# Redesigning a nanobody against UmuD

UmuD is the self-cleaving subunit of DNA polymerase V, the error-prone enzyme that Enterobacterales use to copy past DNA damage. The site in question lay mostly on its beta strands and neighboring loops, and the binder was a 120-residue nanobody.

Target sequence: MSCGVMSPCAGHEDNELNLHDFVVRNRPATFFVRASGLSMVDAGINDGAILVVDRSLTAEHGSIVVALVDGEFTVKILQTFPKLMLMPSNPAFKPIPVNPDTLEIWGVVTFALNQFPHVHAR

Starting nanobody: EVQLVESGGGLVQPGGSLTLSCAASGSISSIQYMAWYRQAPGKKRELVAGIRKRGKILYMDSVKGRFTISRDNAKNSVYLQMNSLRAEDTAVYYCAAVVITSSGFLYRYWGQGTLVTVSS

Computed backbone of the complex, before any changes:
Amino acid sequence: MSCGVMSPCAGHEDNELNLHDFVVRNRPATFFVRASGLSMVDAGINDGAILVVDRSLTAEHGSIVVALVDGEFTVKILQTFPKLMLMPSNPAFKPIPVNPDTLEIWGVVTFALNQFPHVHAR
Amino acid sequence: EVQLVESGGGLVQPGGSLTLSCAASGSISSIQYMAWYRQAPGKKRELVAGIRKRGKILYMDSVKGRFTISRDNAKNSVYLQMNSLRAEDTAVYYCAAVVITSSGFLYRYWGQGTLVTVSS
Repeated sequence: MSCGVMSPCAGHEDNELNLHDFVVRNRPATFFVRASGLSMVDAGINDGAILVVDRSLTAEHGSIVVALVDGEFTVKILQTFPKLMLMPSNPAFKPIPVNPDTLEIWGVVTFALNQFPHVHAR
Repeated sequence: EVQLVESGGGLVQPGGSLTLSCAASGSISSIQYMAWYRQAPGKKRELVAGIRKRGKILYMDSVKGRFTISRDNAKNSVYLQMNSLRAEDTAVYYCAAVVITSSGFLYRYWGQGTLVTVSS
């Protein structure tokens, strides 16, 4: 069977979306993190977002990572060139130069689930 | 919920030794990382030593060669052996644990702290 983009496949049925199955590609390697703060808002990560993190993926330049730096966890964009840094996605925040000996990548962020406040209730 | 209980702080003379202990309990799926932090009066809390689930250890430069972190996985416990203590090591020492909970979330938990005073 071959599928086109945006087209149902032959033999494909409309299935209920299971959000957990959609975002969790490798269950033994997946964990969740609650994002805190505003340093990644331009990457679409709001304060309080649930991040889906996959430990089996290799972090590359431009990956959004959960990292441990000098005993502190952070969520940032990994920059490997021209200098090893953890980059915010918010101009109000400063890049973090990192020491390769103390940087630990805990996983690559694959999804962010933002929750928006309710405006009206019935 | 995860709780950390520290012990072993106290008053010691310069050059002396102390052992800090911390035990984790509660709704733990997996402990990924345990560490000791310290906070001296008027200063920010700083990492002293950490140990990963797979045994990787990190020390801050100022304590290398003097402090030794270790763990007992059967007891969910971490220890800090502090030797050749100096006045600058005076601080409240906090245990921290990074845990994957039964719901799959990664959280860091803190103990209440134990005071170490190095004074003649």

Residues are numbered sequentially along each chain, with no antibody scheme. At the start, the nanobody's CDR3 loop lay against target Phe31, Phe32, Val33 and Phe73, while all three CDRs met target Trp106.

All structures and binding effects here were computed, so experiments might tell a different story. A script made each design from the template, meaning the best design so far, and only improvements were carried forward.

## Val98→Ile

Against the target, the Val98→Ile design was predicted to perform on par with the template. Either side chain at this CDR3 position rested against target Phe73 and Trp106, so the extra carbon apparently added little. Valine stayed.

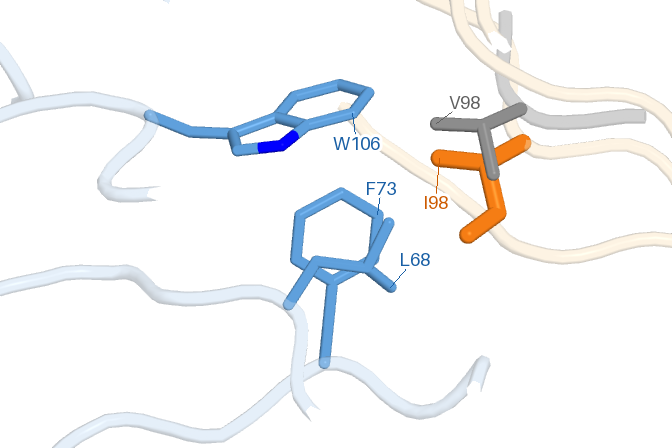
Val98→Ile beside target Leu68, Phe73 and Trp106, with the old side chain in gray, the new one in orange and target residues in blue. Throughout, dashed lines are the polar contacts of just the one model drawn; the description keeps to bonds found in a majority of the models.

## Phe105→Trp

With Phe105→Trp, the modelled complex became more stable. In CDR3, phenylalanine had touched target Phe32 and Ile50. Tryptophan kept both and reached target Val33 and Arg34, suggesting that its larger ring covered the strand more fully. Elsewhere, binder Leu58 met target Thr102, while binder Lys56 lost its salt bridge to target Glu104. This design became the template.

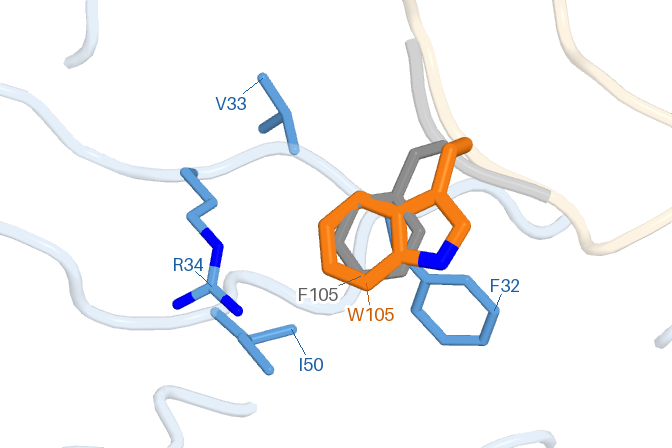
Phe105→Trp with target Phe32, Val33, Arg34 and Ile50.

## Ile28→Thr/Gln32→Glu

Once Ile28→Thr/Gln32→Glu was made, the nanobody was expected to grip more tightly than the template. In CDR1, Glu32 stayed against target Trp106 and turned glutamine's hydrogen bond with target Arg55 into a salt bridge. Binder Lys56 also regained its bridge to target Glu104. Binder position 28 made no lasting contact in either form, so the new charge pairing seemed the likelier cause, though neither replacement was tested alone. Both were kept.

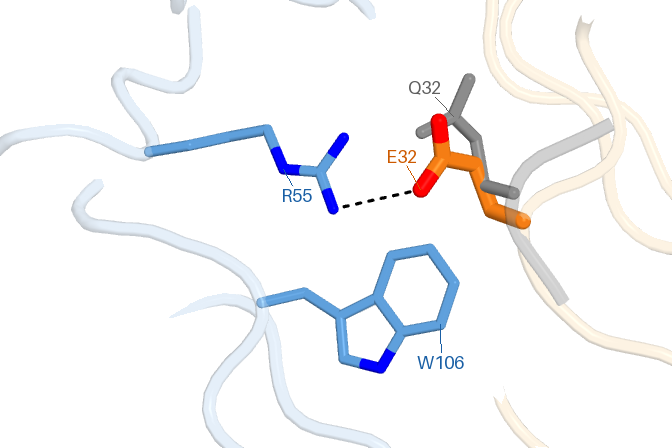
Gln32→Glu with target Arg55 and Trp106.

## Trp105→Val

The Trp105→Val design performed worse than the template in the predictions. Where tryptophan had spanned target Phe32, Val33, Arg34 and Ile50, valine only grazed Phe32. Hydrophobicity without reach was apparently not enough, and tryptophan stayed.

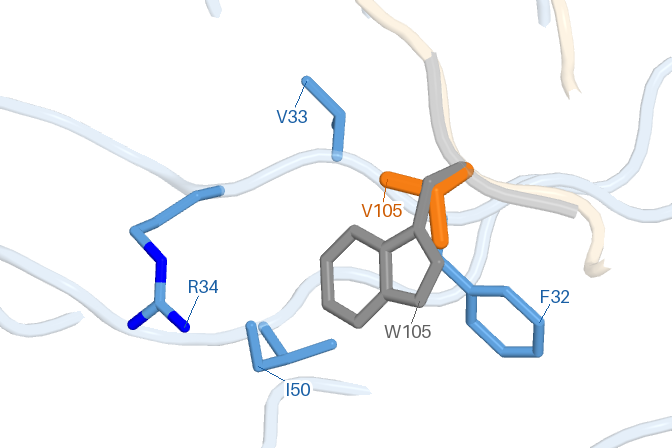
Trp105→Val with target Phe32, Val33, Arg34 and Ile50.

## Tyr33→Thr/Arg52→Tyr

With Tyr33→Thr/Arg52→Tyr, the computed complex was far less stable. Binder Tyr33 had leaned on target Leu68 and Trp106, whereas the smaller threonine merely brushed target Leu68 and Phe73. In CDR2, Arg52 had contacted target Trp106 and formed a salt bridge with Glu104, but tyrosine went instead to target Leu68 and the Gly71 backbone. Both positions thus let go of target Trp106, a plausible cause of the decline. The pair was dropped.

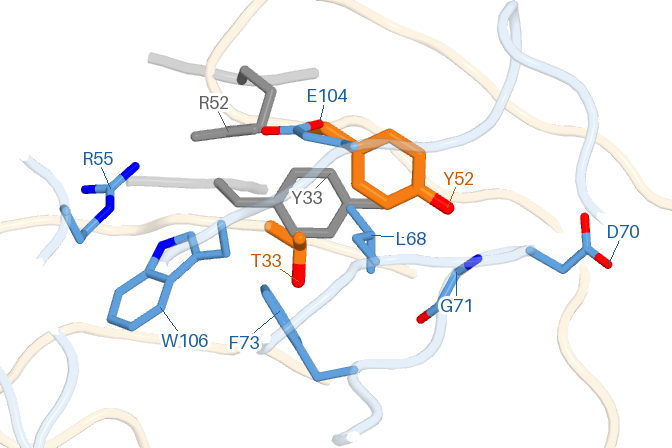
Tyr33→Thr/Arg52→Tyr with target residues including Leu68, Gly71, Glu104 and Trp106.

## Glu32→Trp

After Glu32→Trp, the predicted grip was far looser than the template's. Tryptophan still lay against target Arg55 and Trp106, but a neutral ring could not reproduce the salt bridge to the arginine. The lost charge, perhaps along with the added bulk, probably explained the drop. Glutamate stayed.

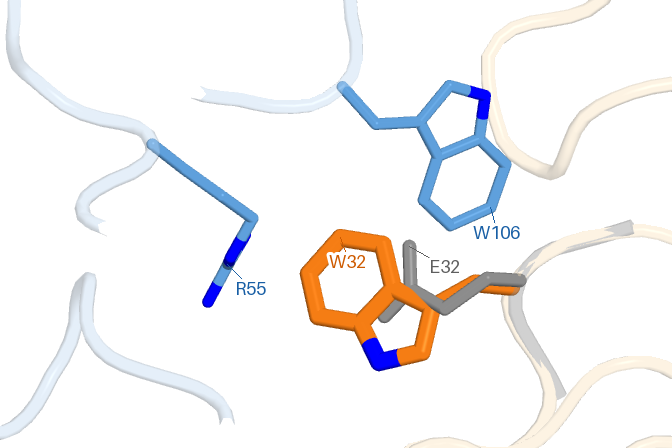
Glu32→Trp with target Arg55 and Trp106.

## Arg108→Met

The Arg108→Met design was predicted to outperform the template. This CDR3 arginine had formed a salt bridge with target Glu72 and a hydrogen bond to the target's Gly71 backbone. Methionine gave those up and settled against target Leu68, Gly71 and Phe73, while binder Tyr33 gained a hydrogen bond to target Glu104. Covering that largely nonpolar patch seemed worth more than the polar links. Met108 joined the template.

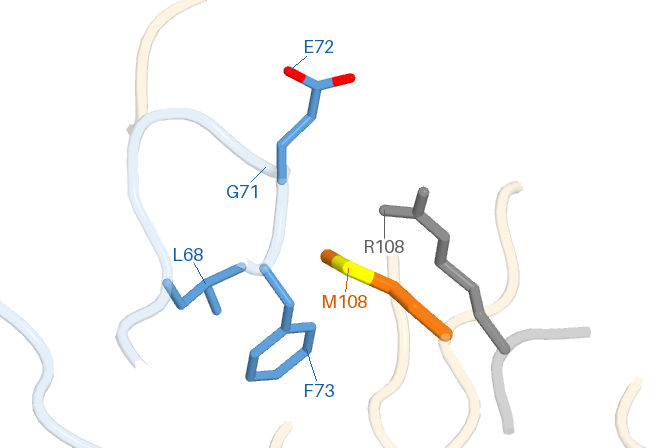
Arg108→Met with target Leu68, Gly71, Glu72 and Phe73.

## Leu58→Phe/Leu106→Ile

When the nanobody acquired Leu58→Phe/Leu106→Ile, the modelled complex lost stability. Binder position 58 traded target Glu104 for Thr102, and a salt bridge between binder Lys44 and target Asp70 disappeared. Binder Ile106 kept leucine's contacts with target Phe31, Val33, Phe73 and Trp106, plus the backbone hydrogen bond to Phe32. The contacts did not reveal which replacement was responsible, and neither was kept.

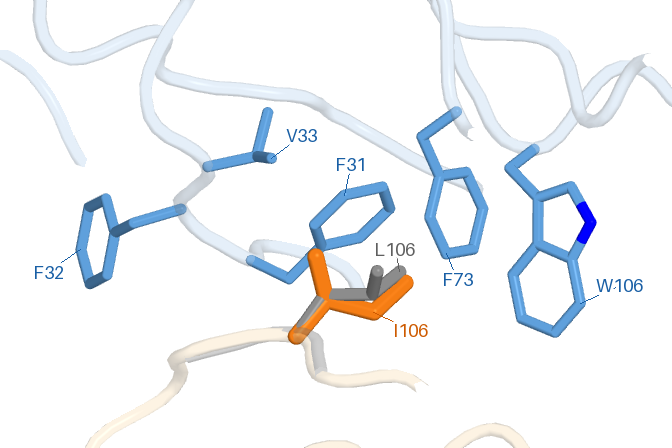
Leu106→Ile with target Phe31, Phe32, Val33, Phe73 and Trp106.

## Arg52→Ser/Leu58→Asp

With Arg52→Ser/Leu58→Asp in place, the nanobody was expected to hold the target far more loosely. Serine lost arginine's contact with target Trp106 and found no steady partner. Aspartate left target Glu104 and only skimmed Asp101 and Thr102. The pose shifted, and binder Tyr33 lost its hydrogen bond to target Glu104. Shortening both side chains while bringing negative charge to an acidic stretch probably did the damage. The template was unchanged.

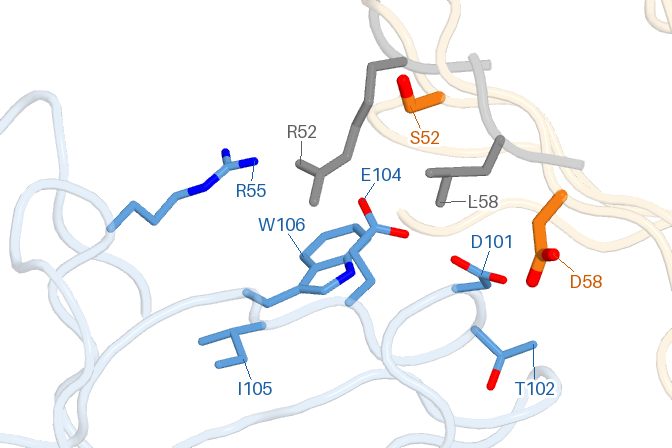
Arg52→Ser/Leu58→Asp with target residues including Asp101, Thr102, Glu104 and Trp106.

## Ile100→Leu/Leu106→Glu

The Ile100→Leu/Leu106→Glu design fared far worse than the template in the predictions. Binder Glu106 gained a salt bridge to target Arg55 and a hydrogen bond to target Trp106, but lost target Val33 and Phe73. Binder Ile100 had rested on target Phe31 and Arg55, while leucine scarcely reached Phe31, and the pose moved. The new polar bonds likely could not repay the cost of putting a charge in a hydrophobic cluster. Both replacements were discarded.

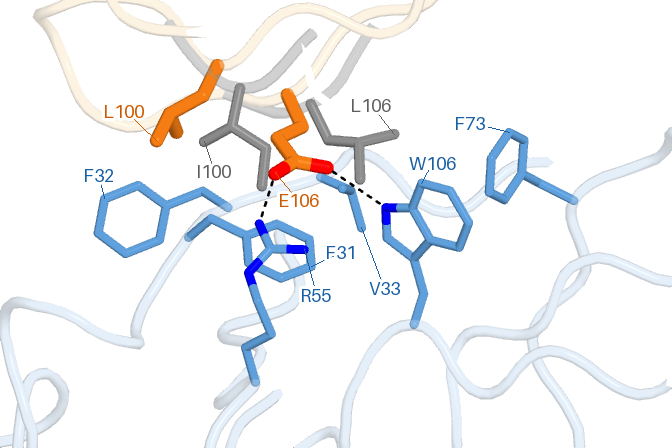
Ile100→Leu/Leu106→Glu with target residues including Phe31, Val33, Arg55, Phe73 and Trp106.

## Gly104→Arg/Met108→Thr

With Gly104→Arg/Met108→Thr, the computed complex was less stable. Binder Arg104 preserved the backbone hydrogen bond with target Phe32 and added bonds to the backbones of target Pro28 and Thr30. Threonine, however, lost methionine's hold on target Leu68, Gly71 and Phe73, and binder Tyr33 parted from target Glu104. Those losses may have outweighed anything arginine offered, and the pair was set aside.

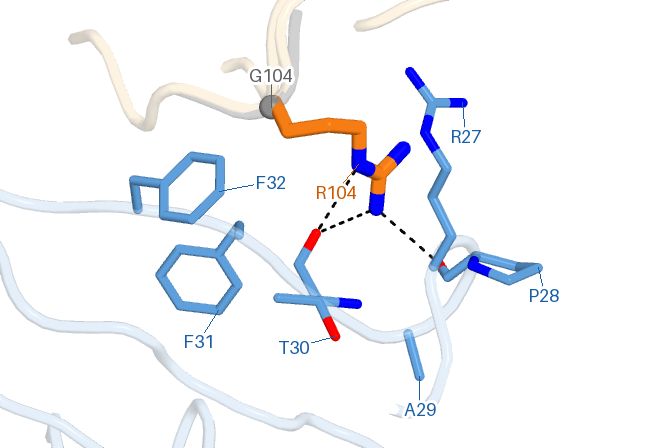
Gly104→Arg with the target stretch from Arg27 to Phe32.

## Arg52→Tyr/Arg54→Asp

Once Arg52→Tyr/Arg54→Asp was made, the predicted grip was tighter than the template's. Binder Tyr52 kept the contact with target Trp106, hydrogen-bonded to target Glu104 and removed a positive charge from beside target Arg55. Binder position 54 had no steady partner before or after, though its charge reversal could have acted at a distance. In the framework, Arg45 and Leu47 gained contacts with target Gly71 and Asp70, respectively.

Tyr52 had sat differently when paired with Thr33, so its value may have depended on its neighbors in the nanobody. Both new replacements entered the template.

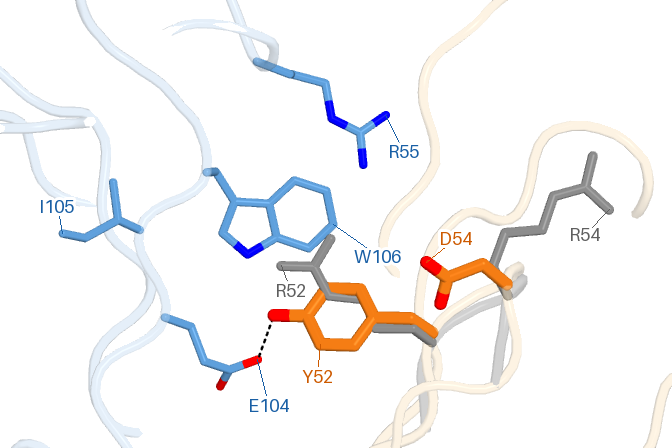
Arg52→Tyr/Arg54→Asp with target Arg55, Glu104, Ile105 and Trp106.

## Gly104→Tyr/Leu106→Val

The Gly104→Tyr/Leu106→Val design was predicted to perform far worse than the template. Tyrosine spread across target His20, Val24, Arg27, Thr30 and Phe32, while the shorter valine no longer reached target Trp106. The newly gained framework contacts also vanished. A gap beside target Trp106 or the loss of glycine's flexibility could have been responsible, but this design did not separate them. Neither replacement was kept.

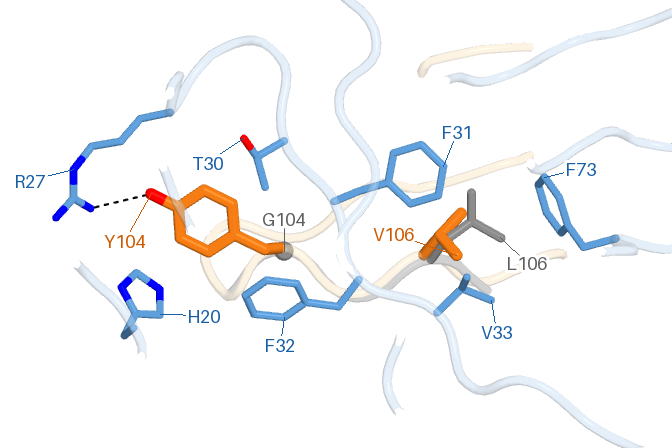
Gly104→Tyr/Leu106→Val with target residues including His20, Arg27, Phe32, Val33 and Phe73.

## Trp105→Lys

With Trp105→Lys, the complex was predicted to be far less stable. The nanobody could not be placed reliably on the target, so lysine's contacts were unknown. A slender, charged side chain was presumably a poor substitute for a broad ring next to target Phe32, Ile50 and the positive Arg34. Tryptophan stayed.

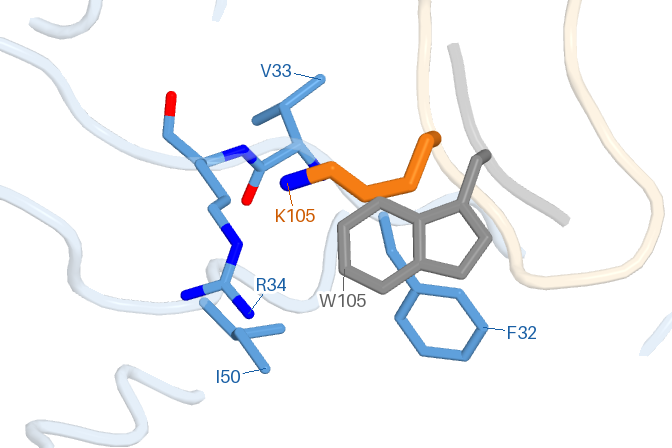
Trp105→Lys laid onto the template's pose, with target Phe32, Val33, Arg34 and Ile50.

## Ser103→Trp/Trp105→Met

After Ser103→Trp/Trp105→Met, the modelled grip was looser than the template's. Methionine retained target Phe32 and Val33 but lost Arg34 and Ile50. Binder Trp103, like the serine before it, made only glancing contact with target Phe32, so a ring there apparently could not compensate. The pair was dropped.

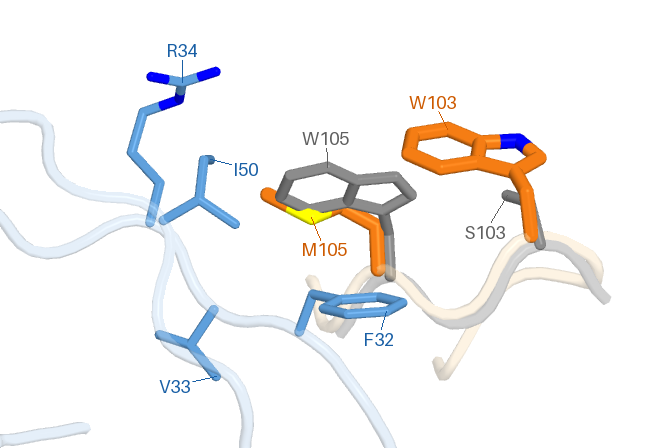
Ser103→Trp/Trp105→Met with target Phe32, Val33, Arg34 and Ile50.

## The resulting nanobody

The best design carried Ile28→Thr/Gln32→Glu/Arg52→Tyr/Arg54→Asp/Phe105→Trp/Arg108→Met. It was predicted to bind far better than the starting nanobody, and its interface was modelled with confidence.

Final sequence: EVQLVESGGGLVQPGGSLTLSCAASGSTSSIEYMAWYRQAPGKKRELVAGIYKDGKILYMDSVKGRFTISRDNAKNSVYLQMNSLRAEDTAVYYCAAVVITSSGWLYMYWGQGTLVTVSS

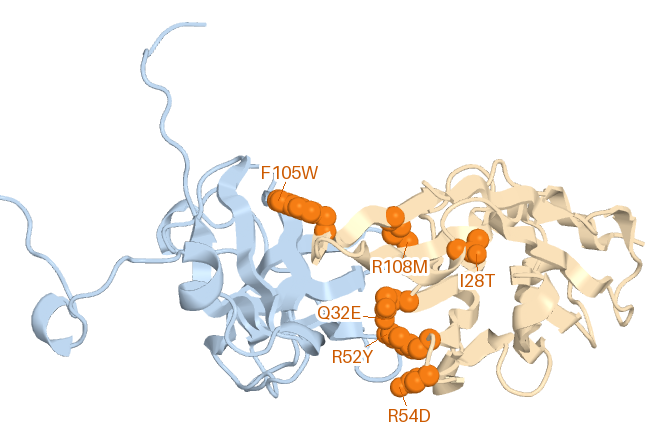
The whole final complex, with the target in pale blue, the nanobody in pale orange and side chains that differ from the start as orange spheres.

## What UmuD wanted from a binder

The predictions favored a hydrophobic CDR3, tied to target Phe32 by backbone hydrogen bonds from binder Gly104 and Leu106. Binder position 105 did best with a broad aromatic ring spanning target Phe32 to Arg34 and Ile50. Position 108 preferred a long nonpolar side chain against target Leu68 and Phe73, while 98 accepted valine or isoleucine. Binder Leu106 sat among target Phe31, Val33, Phe73 and Trp106, and every design that replaced it fell back, though each carried a second replacement.

Around target Trp106, the favored arrangement was a negative charge at binder position 32 to meet target Arg55, with tyrosines at binder positions 33 and 52 combining ring contact with hydrogen bonds to target Glu104.

The predictions argued against shrinking these contact residues or putting charge at binder positions 105 and 106, and, less directly, against an acid at binder position 58. Extra contacts from large side chains at binder position 104 did not rescue designs that gave up part of the hydrophobic interface.